Q: What surface does the binder cover on this target, a RadC-like JAB domain-containing protein from unclassified Candidatus Epulonipiscium?

The target, possibly one domain of that protein: MEKKIVMALNSADKKIFFEPQFDDMPSGLKEELKAGIIKLTDQVKGIIVVSFNENGNLIIEHQDAFPDEINVDYVINEFLNSKTQLLKSLKIWYLIYKTKEGKLAREALLKPNRPVR

The starting minibinder: SKKKLRLLRAALLRIAGTTFLTALFEDEDDPDSSDVYFITWEVNADGTAEKQPLMAIRLDLDSDPADIIDVDDVEVSFDEVAAALRAVLDEEAQ

This is the structural model for those sequences.
Amino acid sequence: MEKKIVMALNSADKKIFFEPQFDDMPSGLKEELKAGIIKLTDQVKGIIVVSFNENGNLIIEHQDAFPDEINVDYVINEFLNSKTQLLKSLKIWYLIYKTKEGKLAREALLKPNRPVR
Amino acid sequence: SKKKLRLLRAALLRIAGTTFLTALFEDEDDPDSSDVYFITWEVNADGTAEKQPLMAIRLDLDSDPADIIDVDDVEVSFDEVAAALRAVLDEEAQ
Repeated sequence: MEKKIVMALNSADKKIFFEPQFDDMPSGLKEELKAGIIKLTDQVKGIIVVSFNENGNLIIEHQDAFPDEINVDYVINEFLNSKTQLLKSLKIWYLIYKTKEGKLAREALLKPNRPVR
Repeated sequence: SKKKLRLLRAALLRIAGTTFLTALFEDEDDPDSSDVYFITWEVNADGTAEKQPLMAIRLDLDSDPADIIDVDDVEVSFDEVAAALRAVLDEEAQ
């Protein structure tokens, strides 16, 4: 359905393009994600695009016409399986901060019975 | 040292078959502060949460900017969290 690009990396020059709307990602999560995607380019050549889907799950796509896609998909899936905790943290951050559902949940918790100053 | 937080309220956040506990906290040592804290846990299939939270967000109620903070910079009573989780799960089942 609808995806939101969070970053793109060209394996040739290692230059990262990070979407401004995600600049508020916590630095620990951002650095771990960047480091992981940079390391992935040692195994996957071309342009790697990282997105959040509507449910806050990361989608990693390879935009290259050359390689056997089965092998690239395997490497990407092994990367994702090795980063389960990072992916959970990114999902929660996205759900709380970047979705309407997260905003509504935050607003609901804040409105009723707020502490009196 | 870690900032000690007191639980105020909690809610479930359910997306695509995954359940999270999102809870609101205040600074235990300064309850008059405009800062409040949202902390999020993954809820296991058996209805429990792990002690280590996934994320902590500080919100300044007066200015509305939210900051993501390191979960290791805050301290919460997990007994309060576990009790709140049981309460929201029981309320949902009714």

A: It covers a largely hydrophobic, helical patch near the target's C-terminus. The binder's strands lie across target Ile92, Trp93, Leu95, Leu109 and Leu110, while its loops reach target Pro26 and Asn55. All structures and verdicts on binding here come from computation, with nothing measured.

Q: How does the mutant F20R/E26H/L61H/I68L fare?

A: It comes out behind in the prediction, with no reliable pose. Binder Phe20 originally rests against target Ile92 and Leu95, where a charged arginine may fit poorly, but the swaps cannot be judged separately.

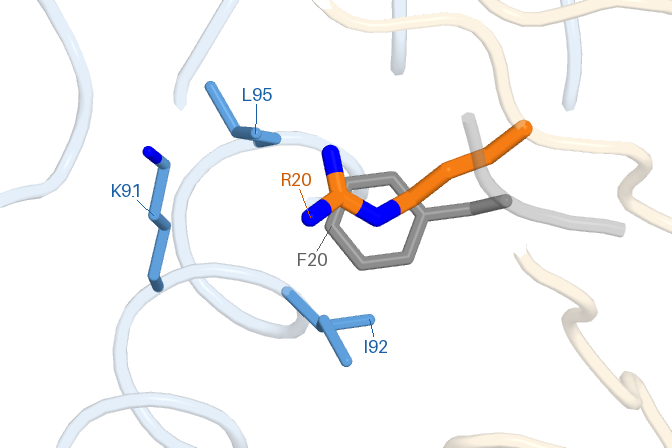
F20R near target Lys91, Ile92 and Leu95, with the old side chain gray, the new one orange and target residues blue. These views use one predicted model apiece and draw its polar contacts as dashes; the discussion ignores those that don't recur across predictions.

Q: What about R9N/I15Q/L24M/I68Y?

A: The calculation disfavors it and leaves its placement uncertain. All the replaced residues touch the target: Arg9 at Leu109, Ile15 at Leu95, Leu24 at Leu109 and Leu110, and Ile68 at Pro26. Any of these changes could be responsible.

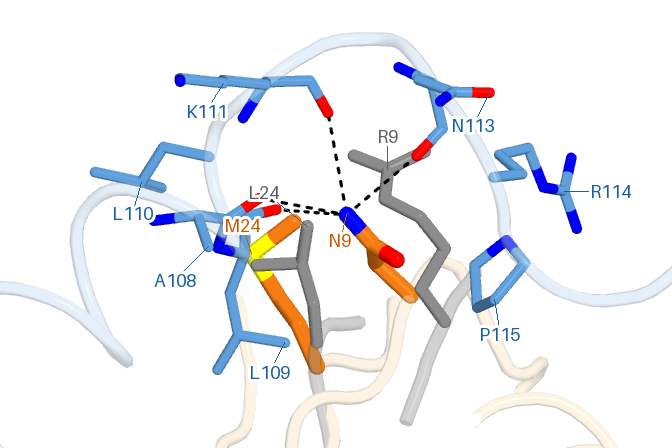
R9N and L24M near target Leu109, Leu110 and Lys111.

Q: And A10Y/F20L/L61Q/A66W?

A: Predicted binding is about the same, so the start remains the running best. In the second strand, Leu20 keeps target Ile92 and trades Leu95 for Ile96, suggesting that an aromatic ring is not essential. The other new side chains only graze the target.

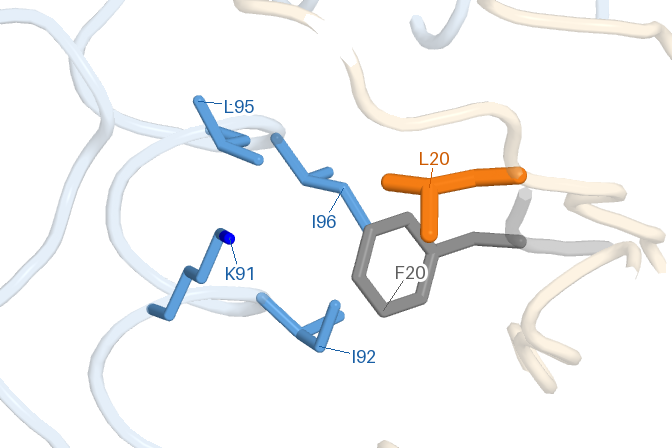
F20L beside target Ile92, Leu95 and Ile96.

Q: What does F38M do alone?

A: It is predicted to impair binding, and no dependable pose emerges. Phe38, in the third strand, lies against target Arg106, Leu109 and Leu110. Flexible methionine may be a poor substitute for that broad, rigid ring.

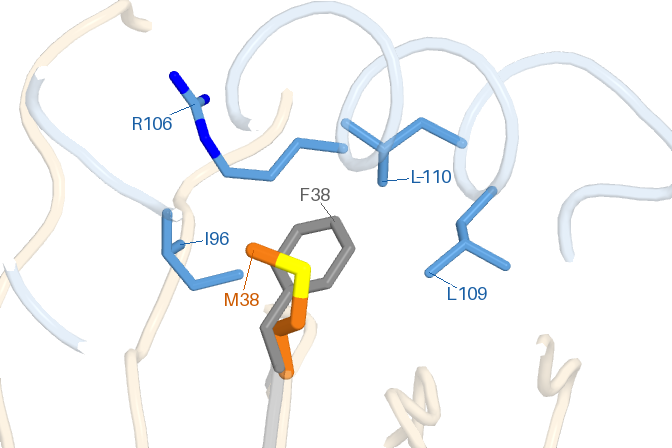
F38M, overlaid on the earlier pose, near target Arg106, Leu109 and Leu110.

Q: How about E26D?

A: This mutant is less likely to bind, by the model, and its pose is uncertain. Glu26, in the second strand, has no lasting target contact, so the contacts do not explain the result.

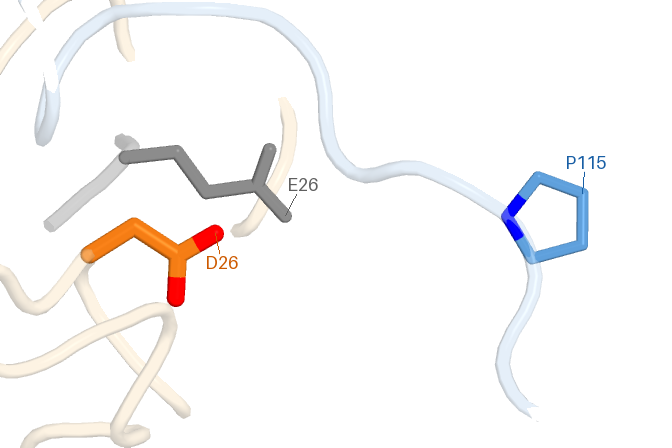
E26D near target Pro115.

Q: What happens with L8I/S34D/I68P/A87S?

A: It falls behind in the prediction, without a trustworthy pose. Of the replaced residues, only the loop residue Ile68 steadily touches the target, at Pro26. Proline could disturb that loop, though the other swaps might affect the binder's fold.

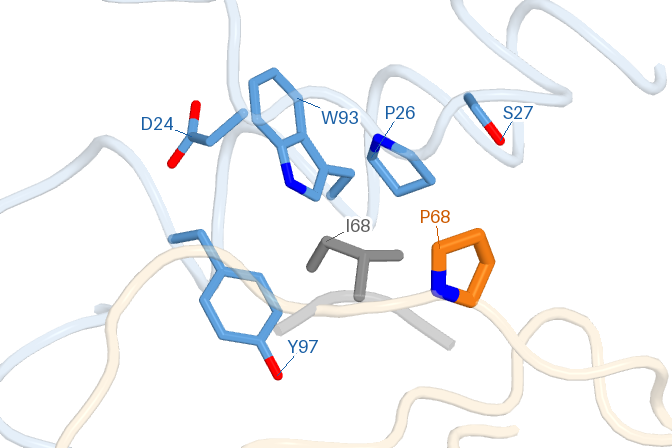
I68P near target Asp24, Pro26 and Trp93.

Q: And A11V/L24F/F38L/D62T?

A: Weaker binding is predicted, and the model cannot place the binder with confidence. Ala11, Leu24 and Phe38 all meet target Leu109, and the latter two also meet Leu110. Reshaping them together may spoil the fit around those leucines.

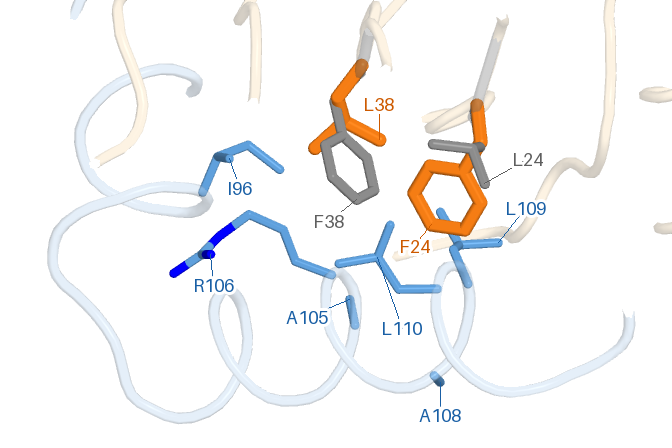
L24F and F38L, overlaid on the earlier pose, around target Leu109 and Leu110.

Q: What comes of T22L?

A: It is predicted to bind far more tightly and becomes the running best. Thr22, in the second strand, touches only target Leu109, whereas leucine also reaches Ala105 and Arg106. Binder Ala16 gains contact with target Leu95 too. A longer, nonpolar side chain probably fills space against the helix that small, polar threonine leaves open.

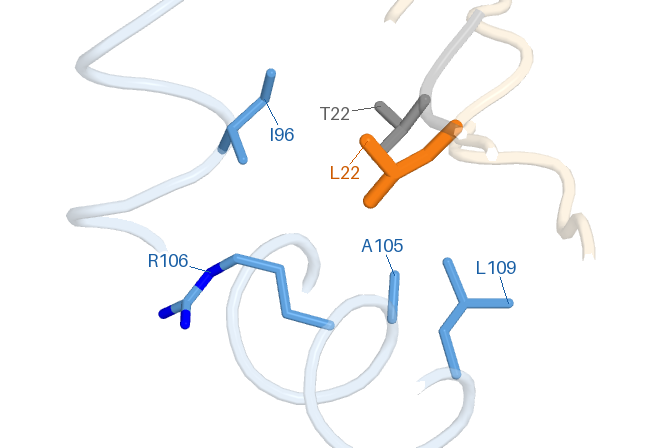
T22L with target Ile96, Ala105, Arg106 and Leu109.

Q: On that background, what about A11V/I15K/M55E/E91D?

A: The prediction is essentially level, so the swaps are not kept. Val11 adds target Ala105. Lys15 keeps Leu95 and forms a salt bridge with Glu101, but loses Thr99. Glu55 hydrogen-bonds to target Ser89 while giving up methionine's contact with Trp93. The polar gains may just offset the lost packing.

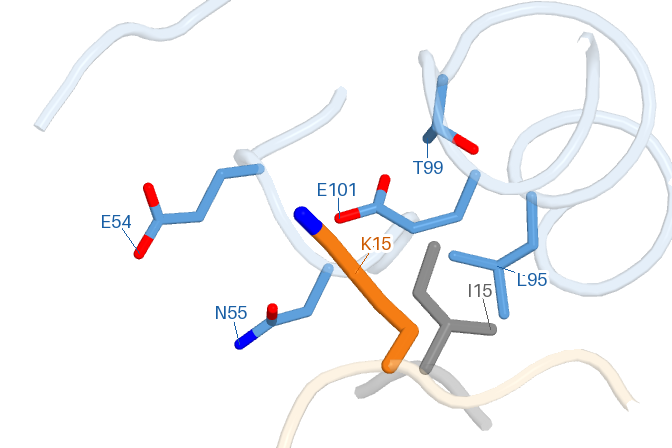
I15K beside target Leu95, Thr99 and Glu101.

Q: And I15F alone?

A: The calculation shows no real preference, and Ile15 stays. At this first-strand position, phenylalanine keeps target Leu95 and Thr99 but exchanges Glu101 for Glu54 and Asn55. The ring seems to find room without adding any advantage.

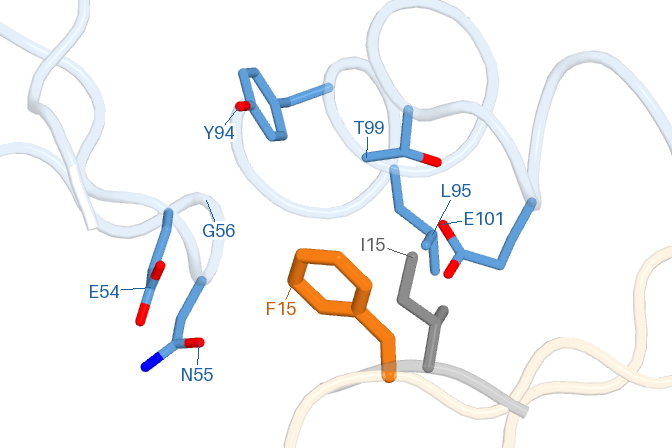
I15F among target Glu54, Asn55, Leu95 and Thr99.

Q: How does L13P/I15W/A16G/L24M do?

A: It comes out far behind in the prediction, and the pose moves. Leu13 lies against target Glu101 and Gly102, whereas proline only brushes Ala105. Trp15 trades Thr99 for Ile96, Gly16 loses Leu95, and Met24 keeps its partners. Proline in a strand, with a flexible glycine nearby, may distort this segment, but no swap is isolated.

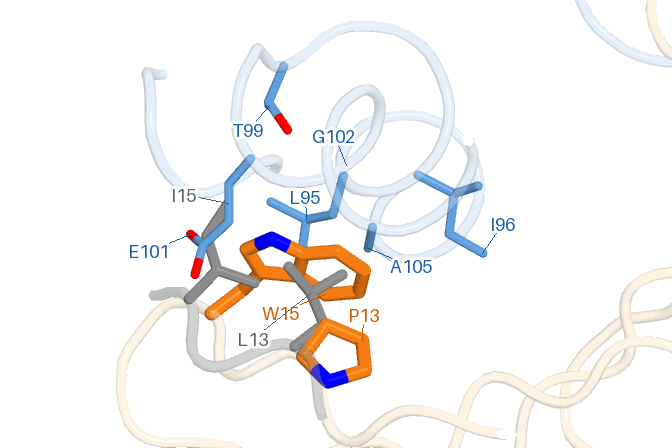
I15W and L13P near target Leu95, Ile96, Glu101 and Ala105.

Q: What about I68L by itself?

A: Binding is predicted to improve, making this the running best, with T22L retained. Leucine touches target Pro26 and Leu29 just as isoleucine does, while binder Leu13 and Leu22 gain Ile96 and Leu22 loses Ala105. Its different branching may let the binder settle better. The same swap appears in an earlier disfavored mutant, a reminder that a group's result says little about each member.

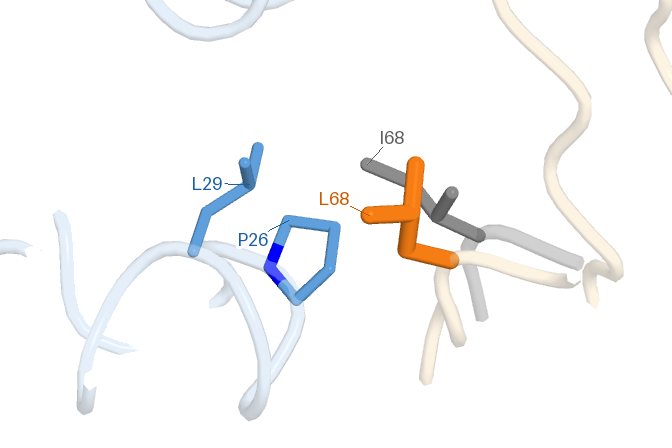
I68L against target Pro26 and Leu29.

Q: And I15G?

A: The model expects weaker binding. Glycine gives up isoleucine's contacts with target Leu95, Thr99 and Glu101, and neighboring Ala16 loses Leu95 as well. The position apparently needs a side chain, for packing or to steady the strand.

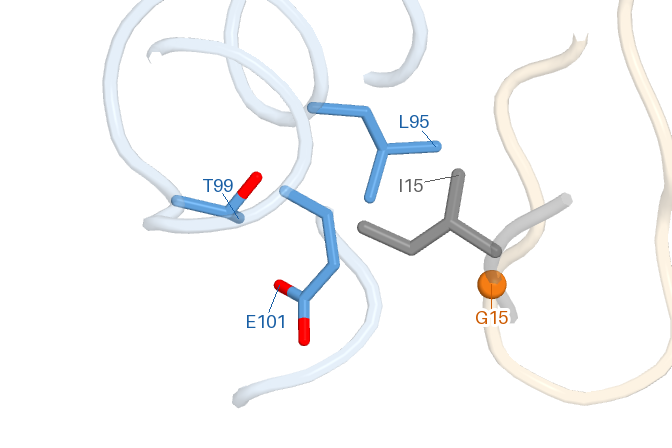
I15G with target Leu95, Thr99 and Glu101.

Q: What does R9S do?

A: It is disfavored by the calculation. In the first strand, serine preserves the hydrogen bond to the backbone of target Leu109 but loses arginine's packing against that residue. The hydrogen bond alone seems insufficient.

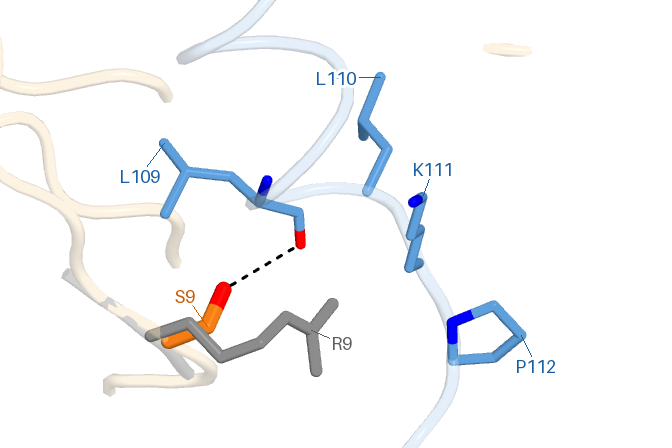
R9S near target Leu109, Lys111 and Pro112.

Q: How about L24Y?

A: This swap is predicted to impair binding. Leu24, in the second strand, touches target Leu109 and Leu110, but tyrosine keeps only Leu110. Binder Leu22 also loses Arg106 and Leu109, so the bulkier, hydroxyl-bearing ring probably upsets the packing next door.

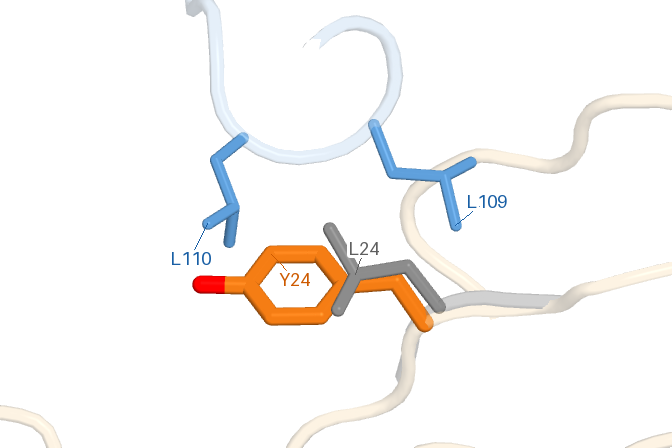
L24Y beside target Leu109 and Leu110.

Q: And L68P?

A: The mutant trails the running best in the prediction. Proline keeps target Pro26 but loses Leu29, perhaps because it is shorter and constrains the loop. A salt bridge gained between binder Glu42 and target Lys88 does not appear to compensate.

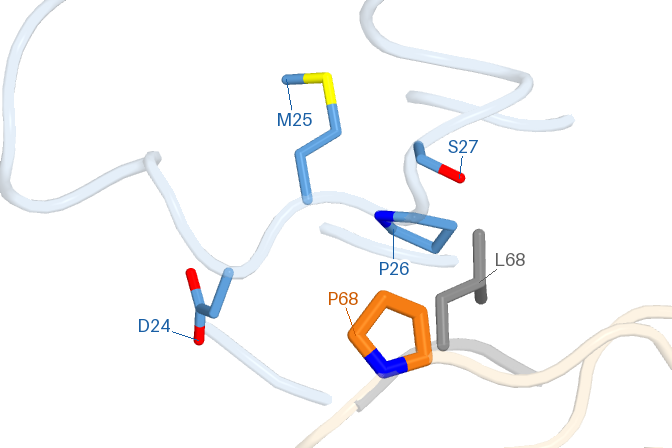
L68P near target Met25 and Pro26, with the old binder overlaid on the new pose.

Q: What happens with A11V/I15V/S33A/T40V?

A: It comes out ahead in the prediction, and all its swaps join the running best. Val11 adds target Ala105 to Leu109, and binder Leu13 also gains Ala105. Val15 keeps isoleucine's partners, Val40 meets target Ile96 as threonine does but without a hydroxyl, and Ala33 has no steady contact. Valine suits both strands and nonpolar surfaces, which may explain the gain, though no single swap can be credited.

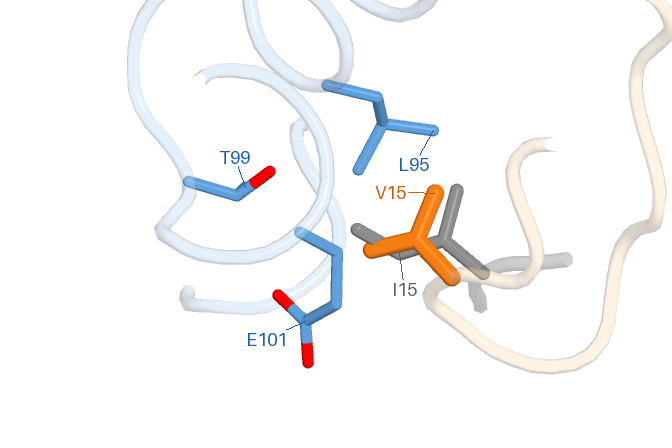
I15V with target Leu95, Thr99 and Glu101.

Q: What about L13Q/L24F/I57Q/L61H?

A: It is far less likely to bind, by the model, and no convincing pose is found. Leu13 nestles against target Ile96, Glu101, Gly102 and Ala105, where polar glutamine may be costly. Phe24 also puts a ring where tyrosine is disfavored, while the original Ile57 and Leu61 only skim the target. The cause remains unresolved.

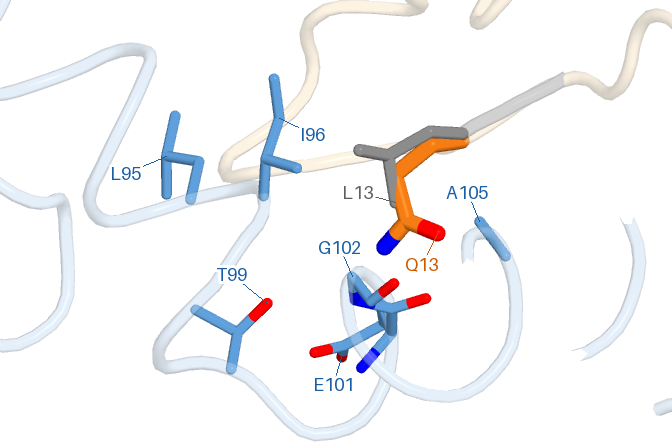
L13Q, overlaid on the earlier pose, near target Ile96, Glu101, Gly102 and Ala105.

Q: And R9E?

A: Predicted binding hardly changes, and Arg9 stays. Glutamate loses the hydrogen bonds to the backbone of target Leu109 and Lys111 but still lies against Leu109. Taken with the serine result, this suggests that a side chain long enough to pack matters more here than positive charge.

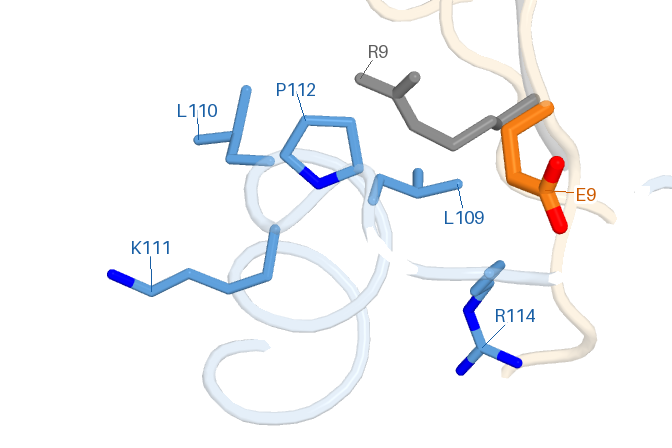
R9E near target Leu109, Lys111 and Arg114.

Q: Which design is best overall?

A: The one carrying A11V/I15V/T22L/S33A/T40V/I68L. It comes out far ahead of the start in the prediction, with a confidently modelled interface.

Its sequence: SKKKLRLLRAVLLRVAGTTFLLALFEDEDDPDASDVYFIVWEVNADGTAEKQPLMAIRLDLDSDPADLIDVDDVEVSFDEVAAALRAVLDEEAQ

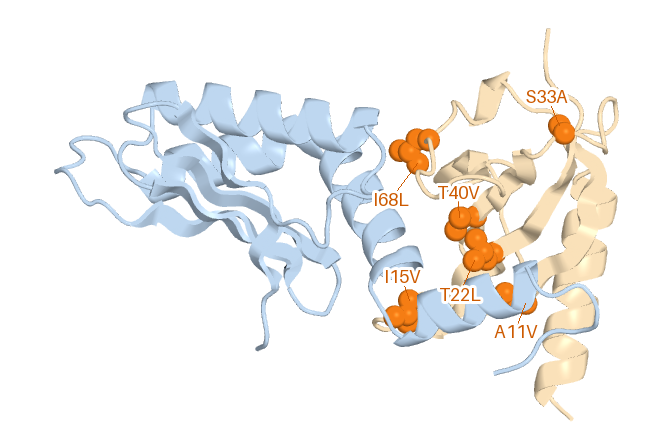
The final complex, with the target pale blue, the binder pale orange and side chains that differ from the start as orange spheres.

Q: So what does this target want from a binder?

A: The predictions favor a close-fitting, nonpolar sheet over its helices. Around target Leu109 and Leu110, the clearest preferences are leucine at binder position 22, leucine over tyrosine at 24, and phenylalanine over methionine at 38. Position 9 seems to need a side chain that packs against Leu109, with either charge tolerated. In the loop, leucine at 68 is favored against target Pro26 and Leu29.

Binder Val11, Leu13, Val15, Phe20 and Val40 cover the stretch from target Leu95 to Ala105, while Leu54 and Met55 cover Ile92, and Leu59 meets Leu110. The evidence for these is less direct, although position 15 accepts several sizes of hydrophobic side chain.

The predictions argue against glycine at 15, serine at 9, proline at 68 and, for unclear reasons, aspartate at 26. Proline or glutamine at 13 and arginine at 20 are also suspect, though seen only alongside other swaps. New salt bridges bring no net predicted gain in these mutants, so nonpolar packing looks like the thing to protect.